The target is Veg protein from Tissierellia bacterium, or possibly one domain of it: MNTVKTLQDIRRTMEDLIGEQVQLRTDKGRKRIIIKEGIVTATYPSLFVVDVGEGSRERMVSFSYADIVTETVIVTLLHGEMPQ

The starting binder was an antibody Fv with these VH and VL chains: VH: DVQLQESGPSLVKPSQTLSLTCSVTGDSVTSGAWSWIRKFPGNRLEYMGYVRPSGKTYYNPSLKSRISITRDTSKNQYYLDLNSVTTEDTATYYCANRGLKYWGQGTLVTVSA VL: DIVLTQSPATLSVTPGNSVSLSCRASQSVSTFLHWYQQKSHESPRLLIKFADTLMSGIPSRFSGSGSGTDFTLSINSVETEDFGMYFCQQMSSRNLTFGGGTKLEIK

A model of the two together, with the target as the first chain:
């Protein structure tokens, strides 16, 4: 069950995912859903960064913690247990 | 623009604890996860483990009873302690971020009587 | 542990020729396979991440391919600066593992 979380709670959760393989499901608007896999590399006060593989160019994507609250992006751990 | 630098002794006696420091500049130690890696003579690389911003760690199972990785956020440093070393622990030790994009220059630690 | 097997162990090449280096994983790592170059007395340098994504600042003569268990690093028209050790590394598990390396040397 997803509980309503503060932005700080979400930041703490994302900090514990640094180094983990995740799936990102994003809603780009216009009913376009994009799914990517990557590794969470860093967290910052207002955003987190995921390193995704995509063709022959380096690709880092970032999202705000608000994007998780609004479900603009849904982050799912692909392997292992969620860190405490 | 992230830079890492290892420091510590170059010679450690068997049965002692190997202790190294990694100084991080250009990013906060609390914004990512930070690793230790070692390279043995003969070019074999071994991942040792990492520490997360929360202080939680992951250790290579082969080292789990002997290794400790900690951090000091006020100094922007993180540390390796490897207990009960033997000559088989002689290696070049590197600090790096979890993604292994940014590496320190490496420090050779020799374990010898 | 995920074992990465690199072949050949040593590859002798005349500058100007092209080469391919192999890395095989003991189980699928999807695309979470990276390639490093390490020259004498230097730290490893990340060349390619996620099997095929060339890092900024790496010459375009380097390329990577593969997914799952079989991966290739290719160097078109090898230059003298390219000689050294090459390692593959998987990041599919928390315990990162490296291949044993391929030494690229002048023929």
């Amino acid at each position: 069950m997803n509980t309503v979380k503060t932005l700080q709670d979400i930041r703490r959760t994302m900090e514990d995912l640094i180094g983990e393989q995740v799936q990102l499901r994003t809603d780009k608007g216009r009913k376009r859903i994009i799914i990517k896999e990557g590794i969470v590399t860093a967290t910052y006060p207002s955003l987190f960064v995921v390193d995704v593989g995509e063709g022959s160019r380096e690709r880092m994507v970032s999202f705000s913690y608000a994007d998780i609250v609004t479900e603009t992006v849904i982050v799912t751990l692909l392997h292992g247990e969620m860190p405490q | 623009d992230v830079q890492l630098q290892e420091s510590g002794p170059s010679l450690v006696k068997p049965s002692q604890t190997l202790s190294l420091t990694c100084s991080v500049t250009g990013d906060s130690v609390t914004s990512g996860a930070w690793s230790w890696i070692r390279k043995f003579p003969g070019n074999r690389l071994e991942y040792m483990g990492y520490v997360r911003p929360s202080g939680k760690t992951y250790y290579n199972p082969s080292l789990k009873s002997r290794i400790s990785i900690t951090r000091d956020t006020s100094k922007n440093q993180y540390y390796l302690d490897l207990n009960s070393v033997t000559t088989e622990d002689t290696a070049t030790y590197y600090c790096a971020n979890r993604g292994l994009k940014y590496w320190g220059q490496g420090t050779l630690v020799t374990v010898s009587a | 542990d995920i074992v990465l097997t690199q072949s050949p162990a040593t590859l002798s090449v005349t500058p100007g020729n092209s080469v391919s280096l192999s890395c095989r994983a003991s189980q699928s790592v999807s695309t979470f396979l990276h390639w490093y170059q390490q020259k004498s007395h230097e730290s490893p340098r990340l060349l390619i991440k996620f099997a095929d994504t060339l890092m900024s600042g790496i010459p375009s003569r380097f390329s990577g391919s593969g997914s799952g268990t079989d991966f290739t690093l290719s160097i078109n028209s090898v230059e003298t600066e390219d000689f050294g050790m090459y390692f593959c590394q998987q990041m599919s598990s928390r315990n990162l593992t490296f291949g044993g390396g391929t030494k690229l040397e002048i023929k």

The site comprised helical Glu15 and Asp16, strand segments at Gly19 to Gln21, Glu37 to Thr41 and Asp51 to Val52, and loop residues including Ile18, Gly53 to Glu58, Leu78, His79 and Pro83. Binder residues are marked VH or VL and numbered sequentially along each chain; unmarked residues are the target's. All structures and binding effects here were inferred by computation, not observed in experiments. Each variant was compared with the parent, the best design up to that point.

The first variant had tyrosine in place of VH Lys101, in CDR-H3, and serine in place of VL Asp52, in CDR-L2. The starting design could not be placed reliably on the target, so neither old residue had known contacts. Predicted affinity rose, and both changes were kept. VH Tyr101 lay against Thr41, Asp51 and Met60 and hydrogen-bonded to Asp51, while VL Ser52 made no consistent contact. The tyrosine offered both a ring and a hydrogen-bond donor, and losing an aspartate may have suited this acidic site, but the two effects could not be separated.

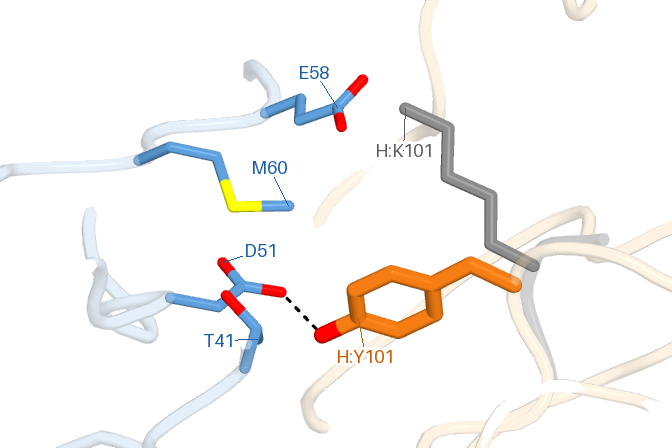
Tyrosine in place of VH Lys101 near Thr41, Asp51, Glu58 and Met60, with the old side chain gray, the new one orange and target residues blue. Here and below, any dashes link polar atoms that lie close in one sampled model; the text follows the consensus of the predictions, so the two can differ.

Next came tyrosine in place of VH Pro53, a CDR-H2 residue that rested against Glu15 and Ile18. Predicted affinity fell sharply, and the proline stayed. The variant had no reliable binding position, leaving no contacts to inspect. Proline restricts the backbone, so the change may have disturbed the loop's shape as well as adding bulk.

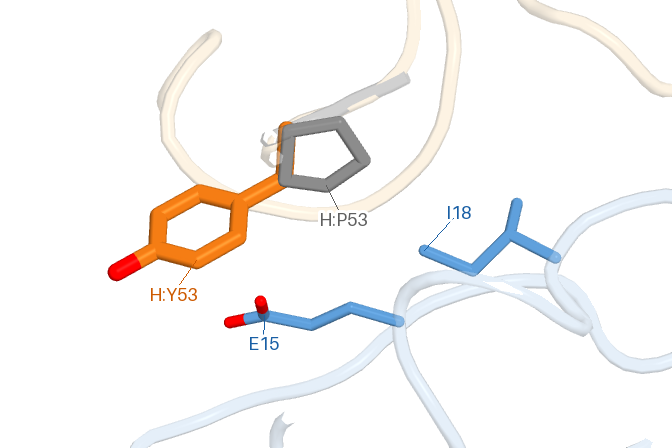
Tyrosine in place of VH Pro53, overlaid on the parent's pose beside Glu15 and Ile18.

In CDR-L1, lysine was tried in place of VL Ser30, which had no lasting contact with the target. The change was predicted to be beneficial and entered the parent. The lysine lay along Glu37 and formed a salt bridge with it, so length and positive charge probably both helped. VH contacts shifted too: VH Arg52, VH Pro53 and VH Ser54 gained interactions with Asp16, while VH Asp27 and VH Ser31 lost theirs with the Thr43 and Tyr44 region.

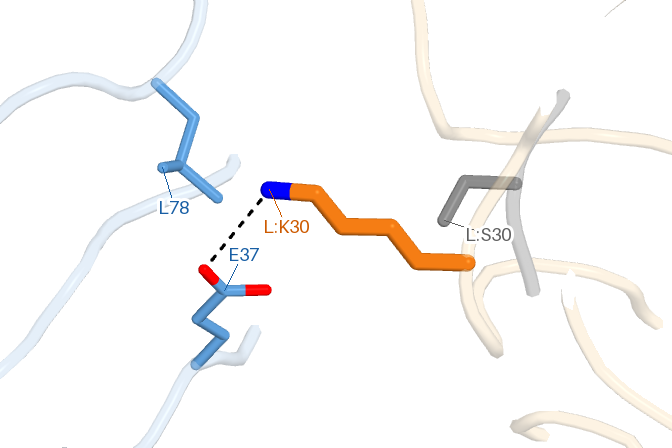
Lysine in place of VL Ser30, with Glu37 and Leu78.

Another CDR-L1 variant carried glutamate in place of VL His34, which only grazed Ile39. Predicted affinity decreased, so the histidine was retained. The glutamate found no stable partner. Although VH Arg98 gained a salt bridge with Glu20, VH Tyr101 lost its hydrogen bond to Asp51, and VL Phe32 and VL Thr53 lost packing against Gly38 and Ser56, respectively. An unpaired negative charge near an acidic surface may have unsettled these contacts.

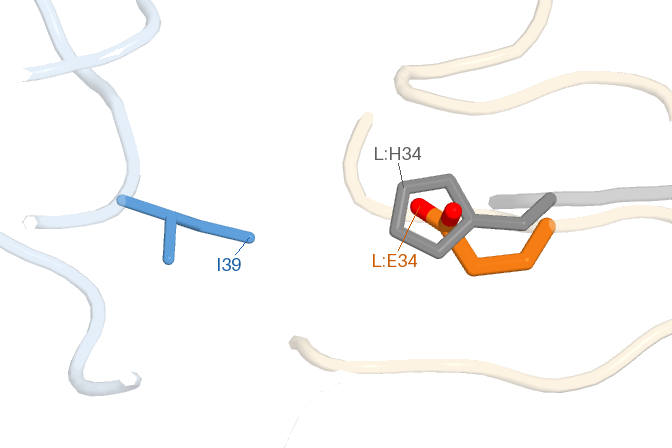
Glutamate in place of VL His34, with Ile39.

Glutamine was then put in place of VH Gly99, a CDR-H3 residue with no regular target contact. Predicted affinity increased, and this variant became the parent. The glutamine packed against Gly19 and Ile39, though VL Thr53 stopped packing on Ser56. Having a side chain here probably filled space beside Ile39, and replacing glycine may also have steadied the loop.

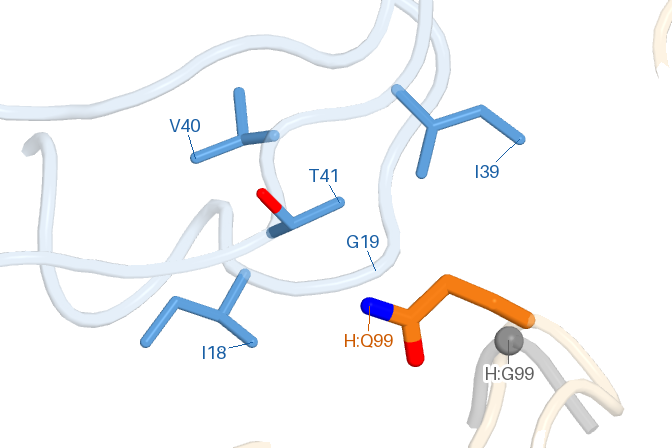
Glutamine in place of VH Gly99, with Ile18, Gly19, Ile39, Val40 and Thr41.

One variant combined serine in place of VH Gly32, which brushed Ile18 from CDR-H1, with threonine in place of VL Ser93, whose CDR-L3 backbone hydrogen-bonded to Gln21. The pair was predicted to be neutral and was not kept. Both contacts persisted, while VL Phe50 lost its packing against Val52. The bond to Gln21 used the binder's main chain, which probably explains why it survived a different side chain.

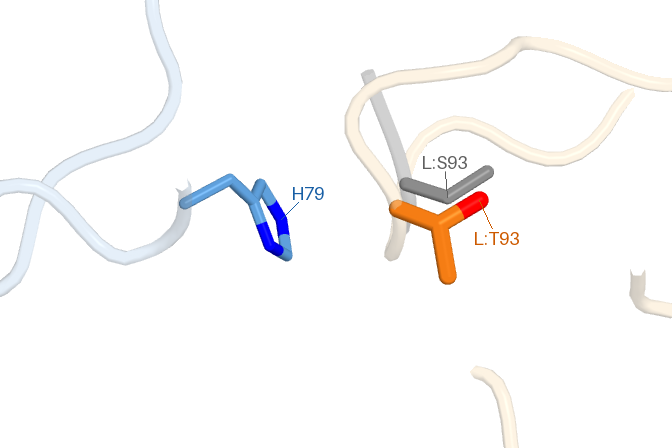
Threonine in place of VL Ser93, with His79.

In CDR-L2, isoleucine was tested in place of VL Leu54, whose backbone hydrogen-bonded to that of Ser56. Predicted affinity held steady, and the parent stood. The isoleucine made the same bond, as might be expected when similar side chains are exchanged and the contact involves neither.

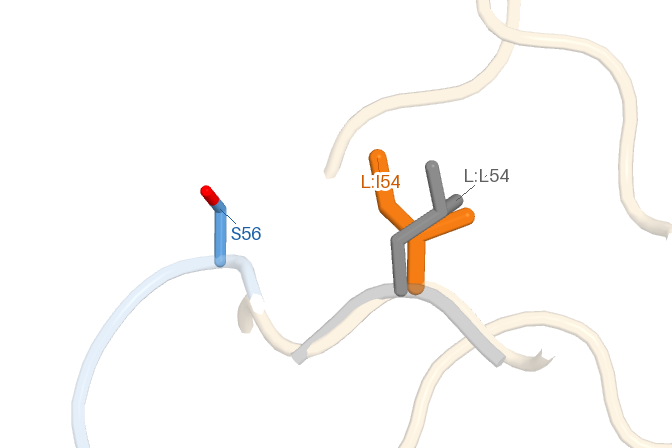
Isoleucine in place of VL Leu54, with Ser56.

The following change was threonine in place of VH Arg52, which packed against Asp16 and formed salt bridges with Asp16 and Glu20 from CDR-H2. Predicted affinity stayed about the same, and the arginine remained. The threonine hydrogen-bonded to Asp16 and packed on Pro83. VH Tyr50 and VH Lys56 also reached Pro83, and that lysine formed a salt bridge with Asp16. These gains may have offset the losses, which included VH Pro53 packing on Asp16 and the VH Arg98 bond to the Gly19 backbone.

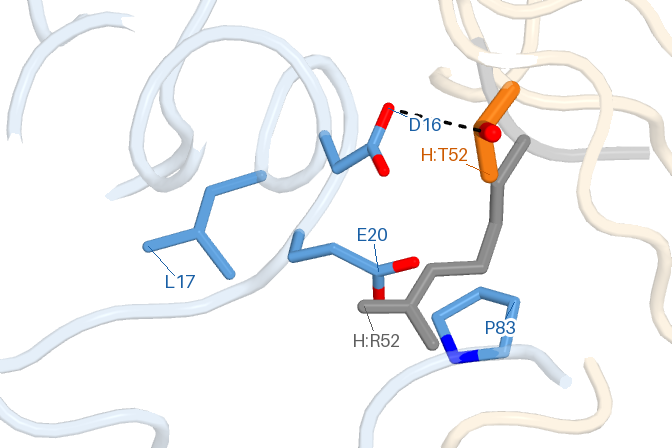
Threonine in place of VH Arg52, with Asp16, Leu17, Glu20 and Pro83.

Histidine went in place of VL Ser52, which by now lightly touched Gly55 and Ser56. The change was predicted to be neutral, leaving serine in the parent. The histidine only skimmed the same residues, suggesting that this position lay at the rim, where a larger side chain had little to engage.

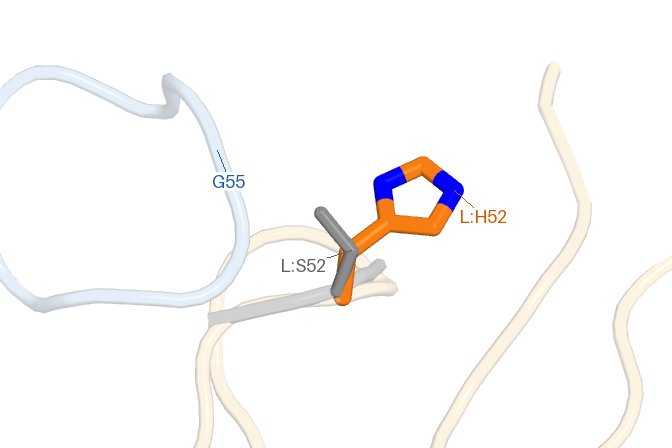
Histidine in place of VL Ser52, with Gly55.

Back in CDR-H3, alanine was tried in place of VH Gln99, which contacted Gly19 and Ile39. Predicted affinity hardly moved, and glutamine was retained. The alanine still reached Ile39, now joined by VH Tyr101, though its own Gly19 contact and the VH Arg98 bond to the Gly19 backbone were gone. A methyl group apparently sufficed, so the earlier gain over glycine probably did not depend on glutamine's amide.

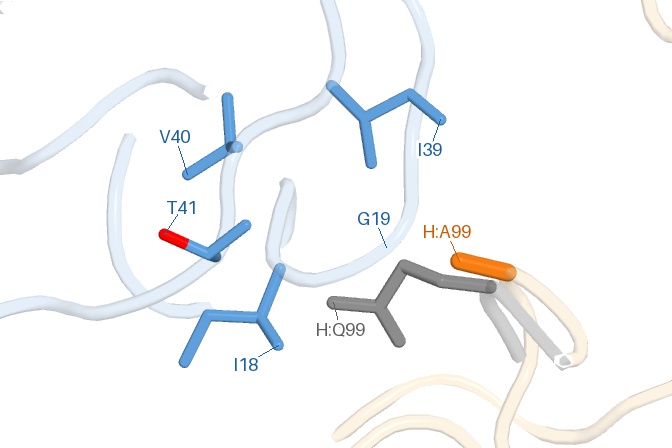
Alanine in place of VH Gln99, with Ile18, Gly19, Ile39, Val40 and Thr41.

Valine was placed in CDR-L2 in place of VL Phe50, whose ring lay across Gly38, Ile39, Asp51, Val52 and Gly53. This was predicted to be strongly deleterious and was discarded. Of those contacts, valine kept only Gly53. VL Met91 gained packing on Gly19, but VH Arg98, VH Gln99 and VH Tyr101 lost interactions with Gly19, Ile39 and Asp51, respectively. Glycines leave a surface open for a flat ring to lie close, and a short, branched side chain probably could not cover it or hold CDR-H3 in position.

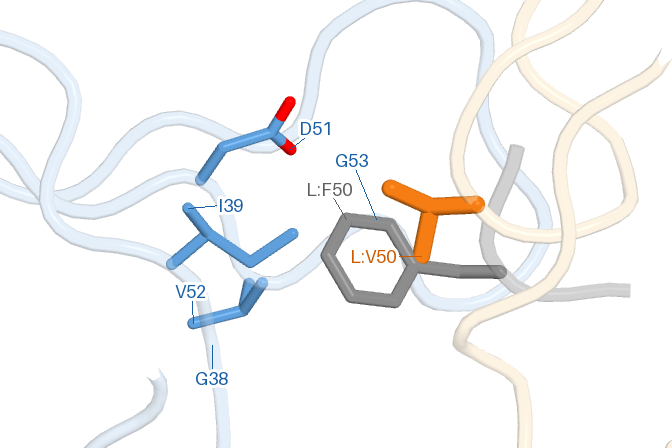
Valine in place of VL Phe50, with Gly38, Ile39, Asp51, Val52 and Gly53.

Tryptophan in place of VH Gln99 was paired with serine in place of VL Thr53. The glutamine had touched Gly19 and Ile39; the threonine, in CDR-L2, had hydrogen-bonded to the Gly55 backbone and packed against Arg57 and Glu58. Predicted affinity was essentially unchanged, and neither change was adopted. The tryptophan extended its reach to Ile18 and Thr41, and the serine bonded to Arg59 instead. Meanwhile VH Pro53 left Glu15, and VL Leu54 lost its backbone bond to Ser56. There seemed to be room for a large ring, though any benefit may have been masked by the second change.

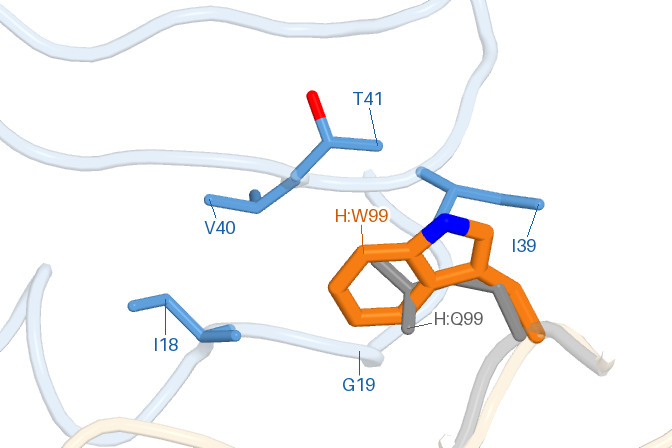
Tryptophan in place of VH Gln99, with Ile18, Gly19, Ile39, Val40 and Thr41.

In CDR-H1, lysine was put in place of VH Ser31, which had only a glancing contact with Ile18. Predicted affinity neither rose nor fell appreciably, so serine stayed. The lysine likewise just grazed Ile18. Unlike VL Lys30, it formed no salt bridge, suggesting that added positive charge needed a partner within reach.

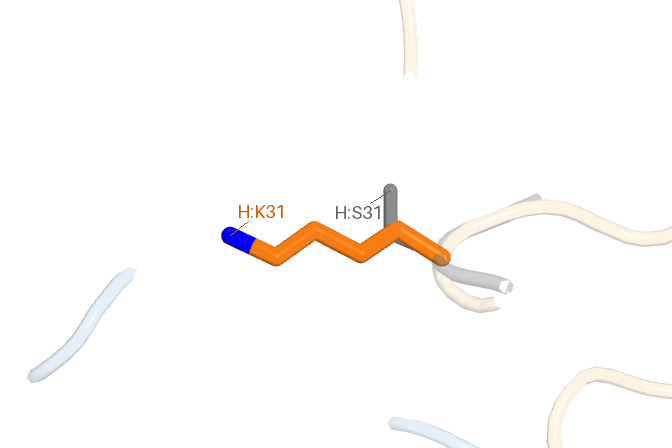
Lysine in place of VH Ser31, with no target residue near enough to be drawn.

Arginine in place of the same VH Ser31, at the fringe of Ile18, was combined with glycine in place of VL Ser93, whose backbone bonded to Gln21. Together they were predicted to be neutral, and the parent carried on. The arginine brushed Ile18 and Thr43, the glycine preserved the bond to Gln21, and VL Thr53 regained packing on Ser56. That the bond survived without any side chain again pointed to a main-chain role for VL position 93.

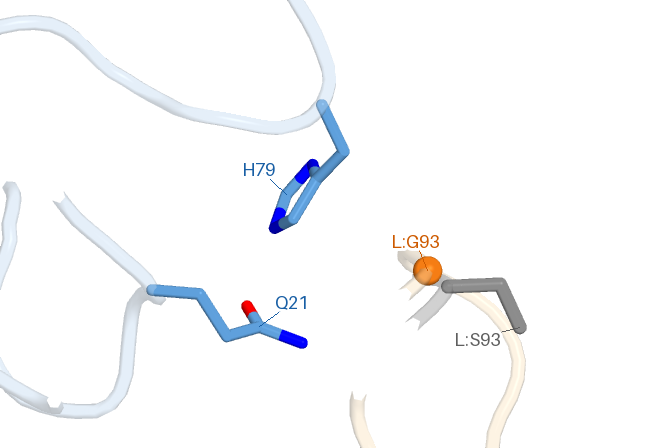
Glycine in place of VL Ser93, with Gln21 and His79.

Isoleucine was then tested in place of VH Ser54, which hydrogen-bonded to Asp16 from CDR-H2 through both backbone and side chain. Predicted affinity fell, and the change was dropped. The isoleucine kept the backbone bond and packed against Asp16, but had no hydroxyl to offer. VH Arg52 also lost its salt bridge with Glu20, and VH Gln99 its contact with Ile39. Hydrocarbon was probably a poor substitute for a hydrogen-bond donor beside a carboxylate.

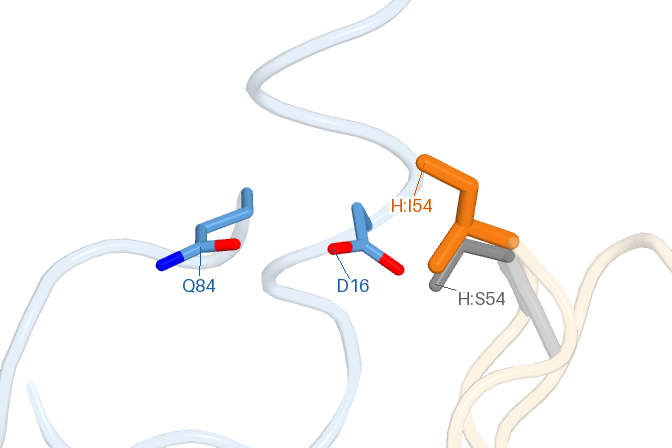
Isoleucine in place of VH Ser54, with Asp16 and Gln84.

In CDR-L3, glutamine went in place of VL Arg94, which made only faint contact with His79, Gly80 and Glu81. Predicted affinity rose, and the glutamine was carried forward. It packed against His79. The arginine had formed no salt bridge despite the nearby Glu81, and a shorter, uncharged side chain may simply have fitted better, though the contacts offered only a partial explanation.

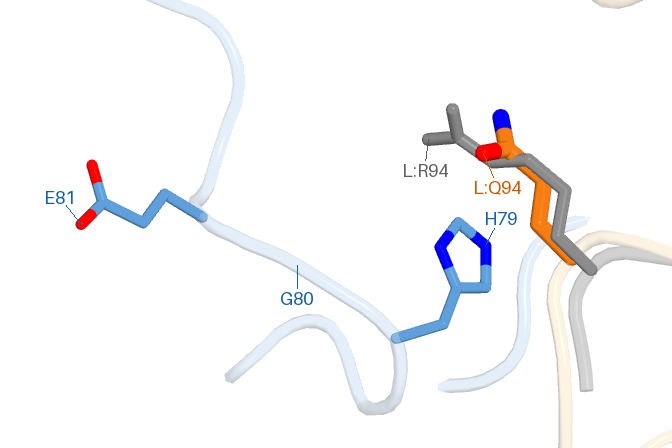
Glutamine in place of VL Arg94, with His79, Gly80 and Glu81.

Leucine was tried in place of VH Pro53, which at this stage rested on Asp16. The change was predicted to be deleterious, and proline was kept. The leucine touched Glu15 and Asp16 and made a backbone hydrogen bond to Asp16, while VH Arg52 and VH Gln99 also gained contacts. However, VL Phe32 came away from Leu78, VL Phe50 from Gly38, and VL Leu54 from the Ser56 backbone. Local gains may have come at the cost of how the whole Fv was seated.

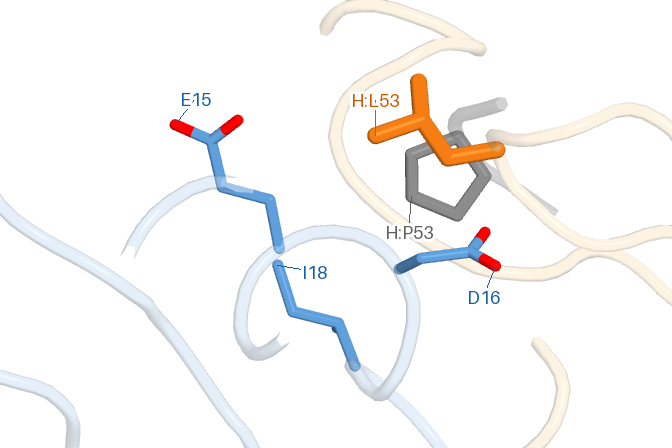
Leucine in place of VH Pro53, with Glu15, Asp16 and Ile18.

A further variant had arginine in place of VH Pro53, the residue against Asp16, and leucine in place of VL Phe32, whose CDR-L1 ring packed against Gln21, Glu37, Gly38 and Leu78. Predicted affinity decreased steeply, and both changes were rejected. The arginine formed a salt bridge with Glu15, and VH Arg52 and VH Lys56 formed others with Glu81, but the leucine merely brushed Glu37 and Leu78. The new charge pairs apparently could not compensate for losing the ring, the proline or both.

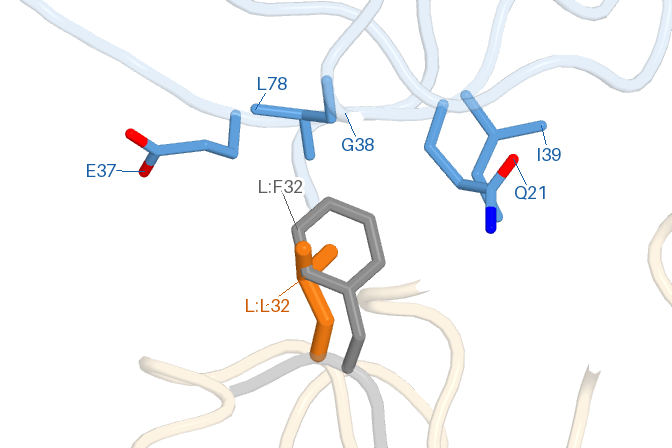
Leucine in place of VL Phe32, with Gln21, Glu37, Gly38, Ile39 and Leu78.

The best design overall carried VH Gln99, VH Tyr101, VL Lys30, VL Ser52 and VL Gln94. Its predicted affinity was far above that of the start, and its interface was modelled with confidence.

Its sequence was: VH: DVQLQESGPSLVKPSQTLSLTCSVTGDSVTSGAWSWIRKFPGNRLEYMGYVRPSGKTYYNPSLKSRISITRDTSKNQYYLDLNSVTTEDTATYYCANRQLYYWGQGTLVTVSA VL: DIVLTQSPATLSVTPGNSVSLSCRASQSVKTFLHWYQQKSHESPRLLIKFASTLMSGIPSRFSGSGSGTDFTLSINSVETEDFGMYFCQQMSSQNLTFGGGTKLEIK

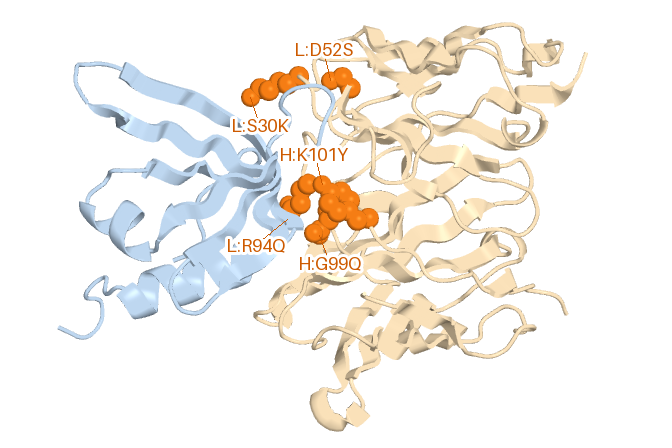
The final complex, with the target pale blue, the binder pale orange and side chains that differ from the start shown as orange spheres.

For this target, the predictions favor aromatic cover over the strands around Gly38 and Ile39. VL Phe50 had the clearest support, while VL Phe32 and VH Tyr101, which bonded to Asp51, were each changed only alongside another residue. VH position 99 favors having a side chain against Ile39, with little preference among those tried, and VL position 94 favors glutamine over arginine beside His79.

Around this center, the predictions favor positive charges and hydrogen-bond donors that reach the target's acids: VL Lys30 at Glu37, and VH Ser54 at Asp16, next to the compact, rigid VH Pro53. VH Arg52 paired with Asp16 and Glu20 but could give way to threonine. VH Arg98 and VH Tyr50 at Glu20, framework VL Lys49 at Asp51 and Glu58, and VL Met91 at Gln21 also carried the modelled interface, though none was varied. VL positions 54 and 93 bonded through the backbone and tolerated the changes tried, as did the peripheral VH position 31 and VL position 52.

The predictions argue against shrinking the VL aromatic rings, putting larger residues at VH position 53, making VH position 54 hydrophobic, or introducing an acid at VL position 34.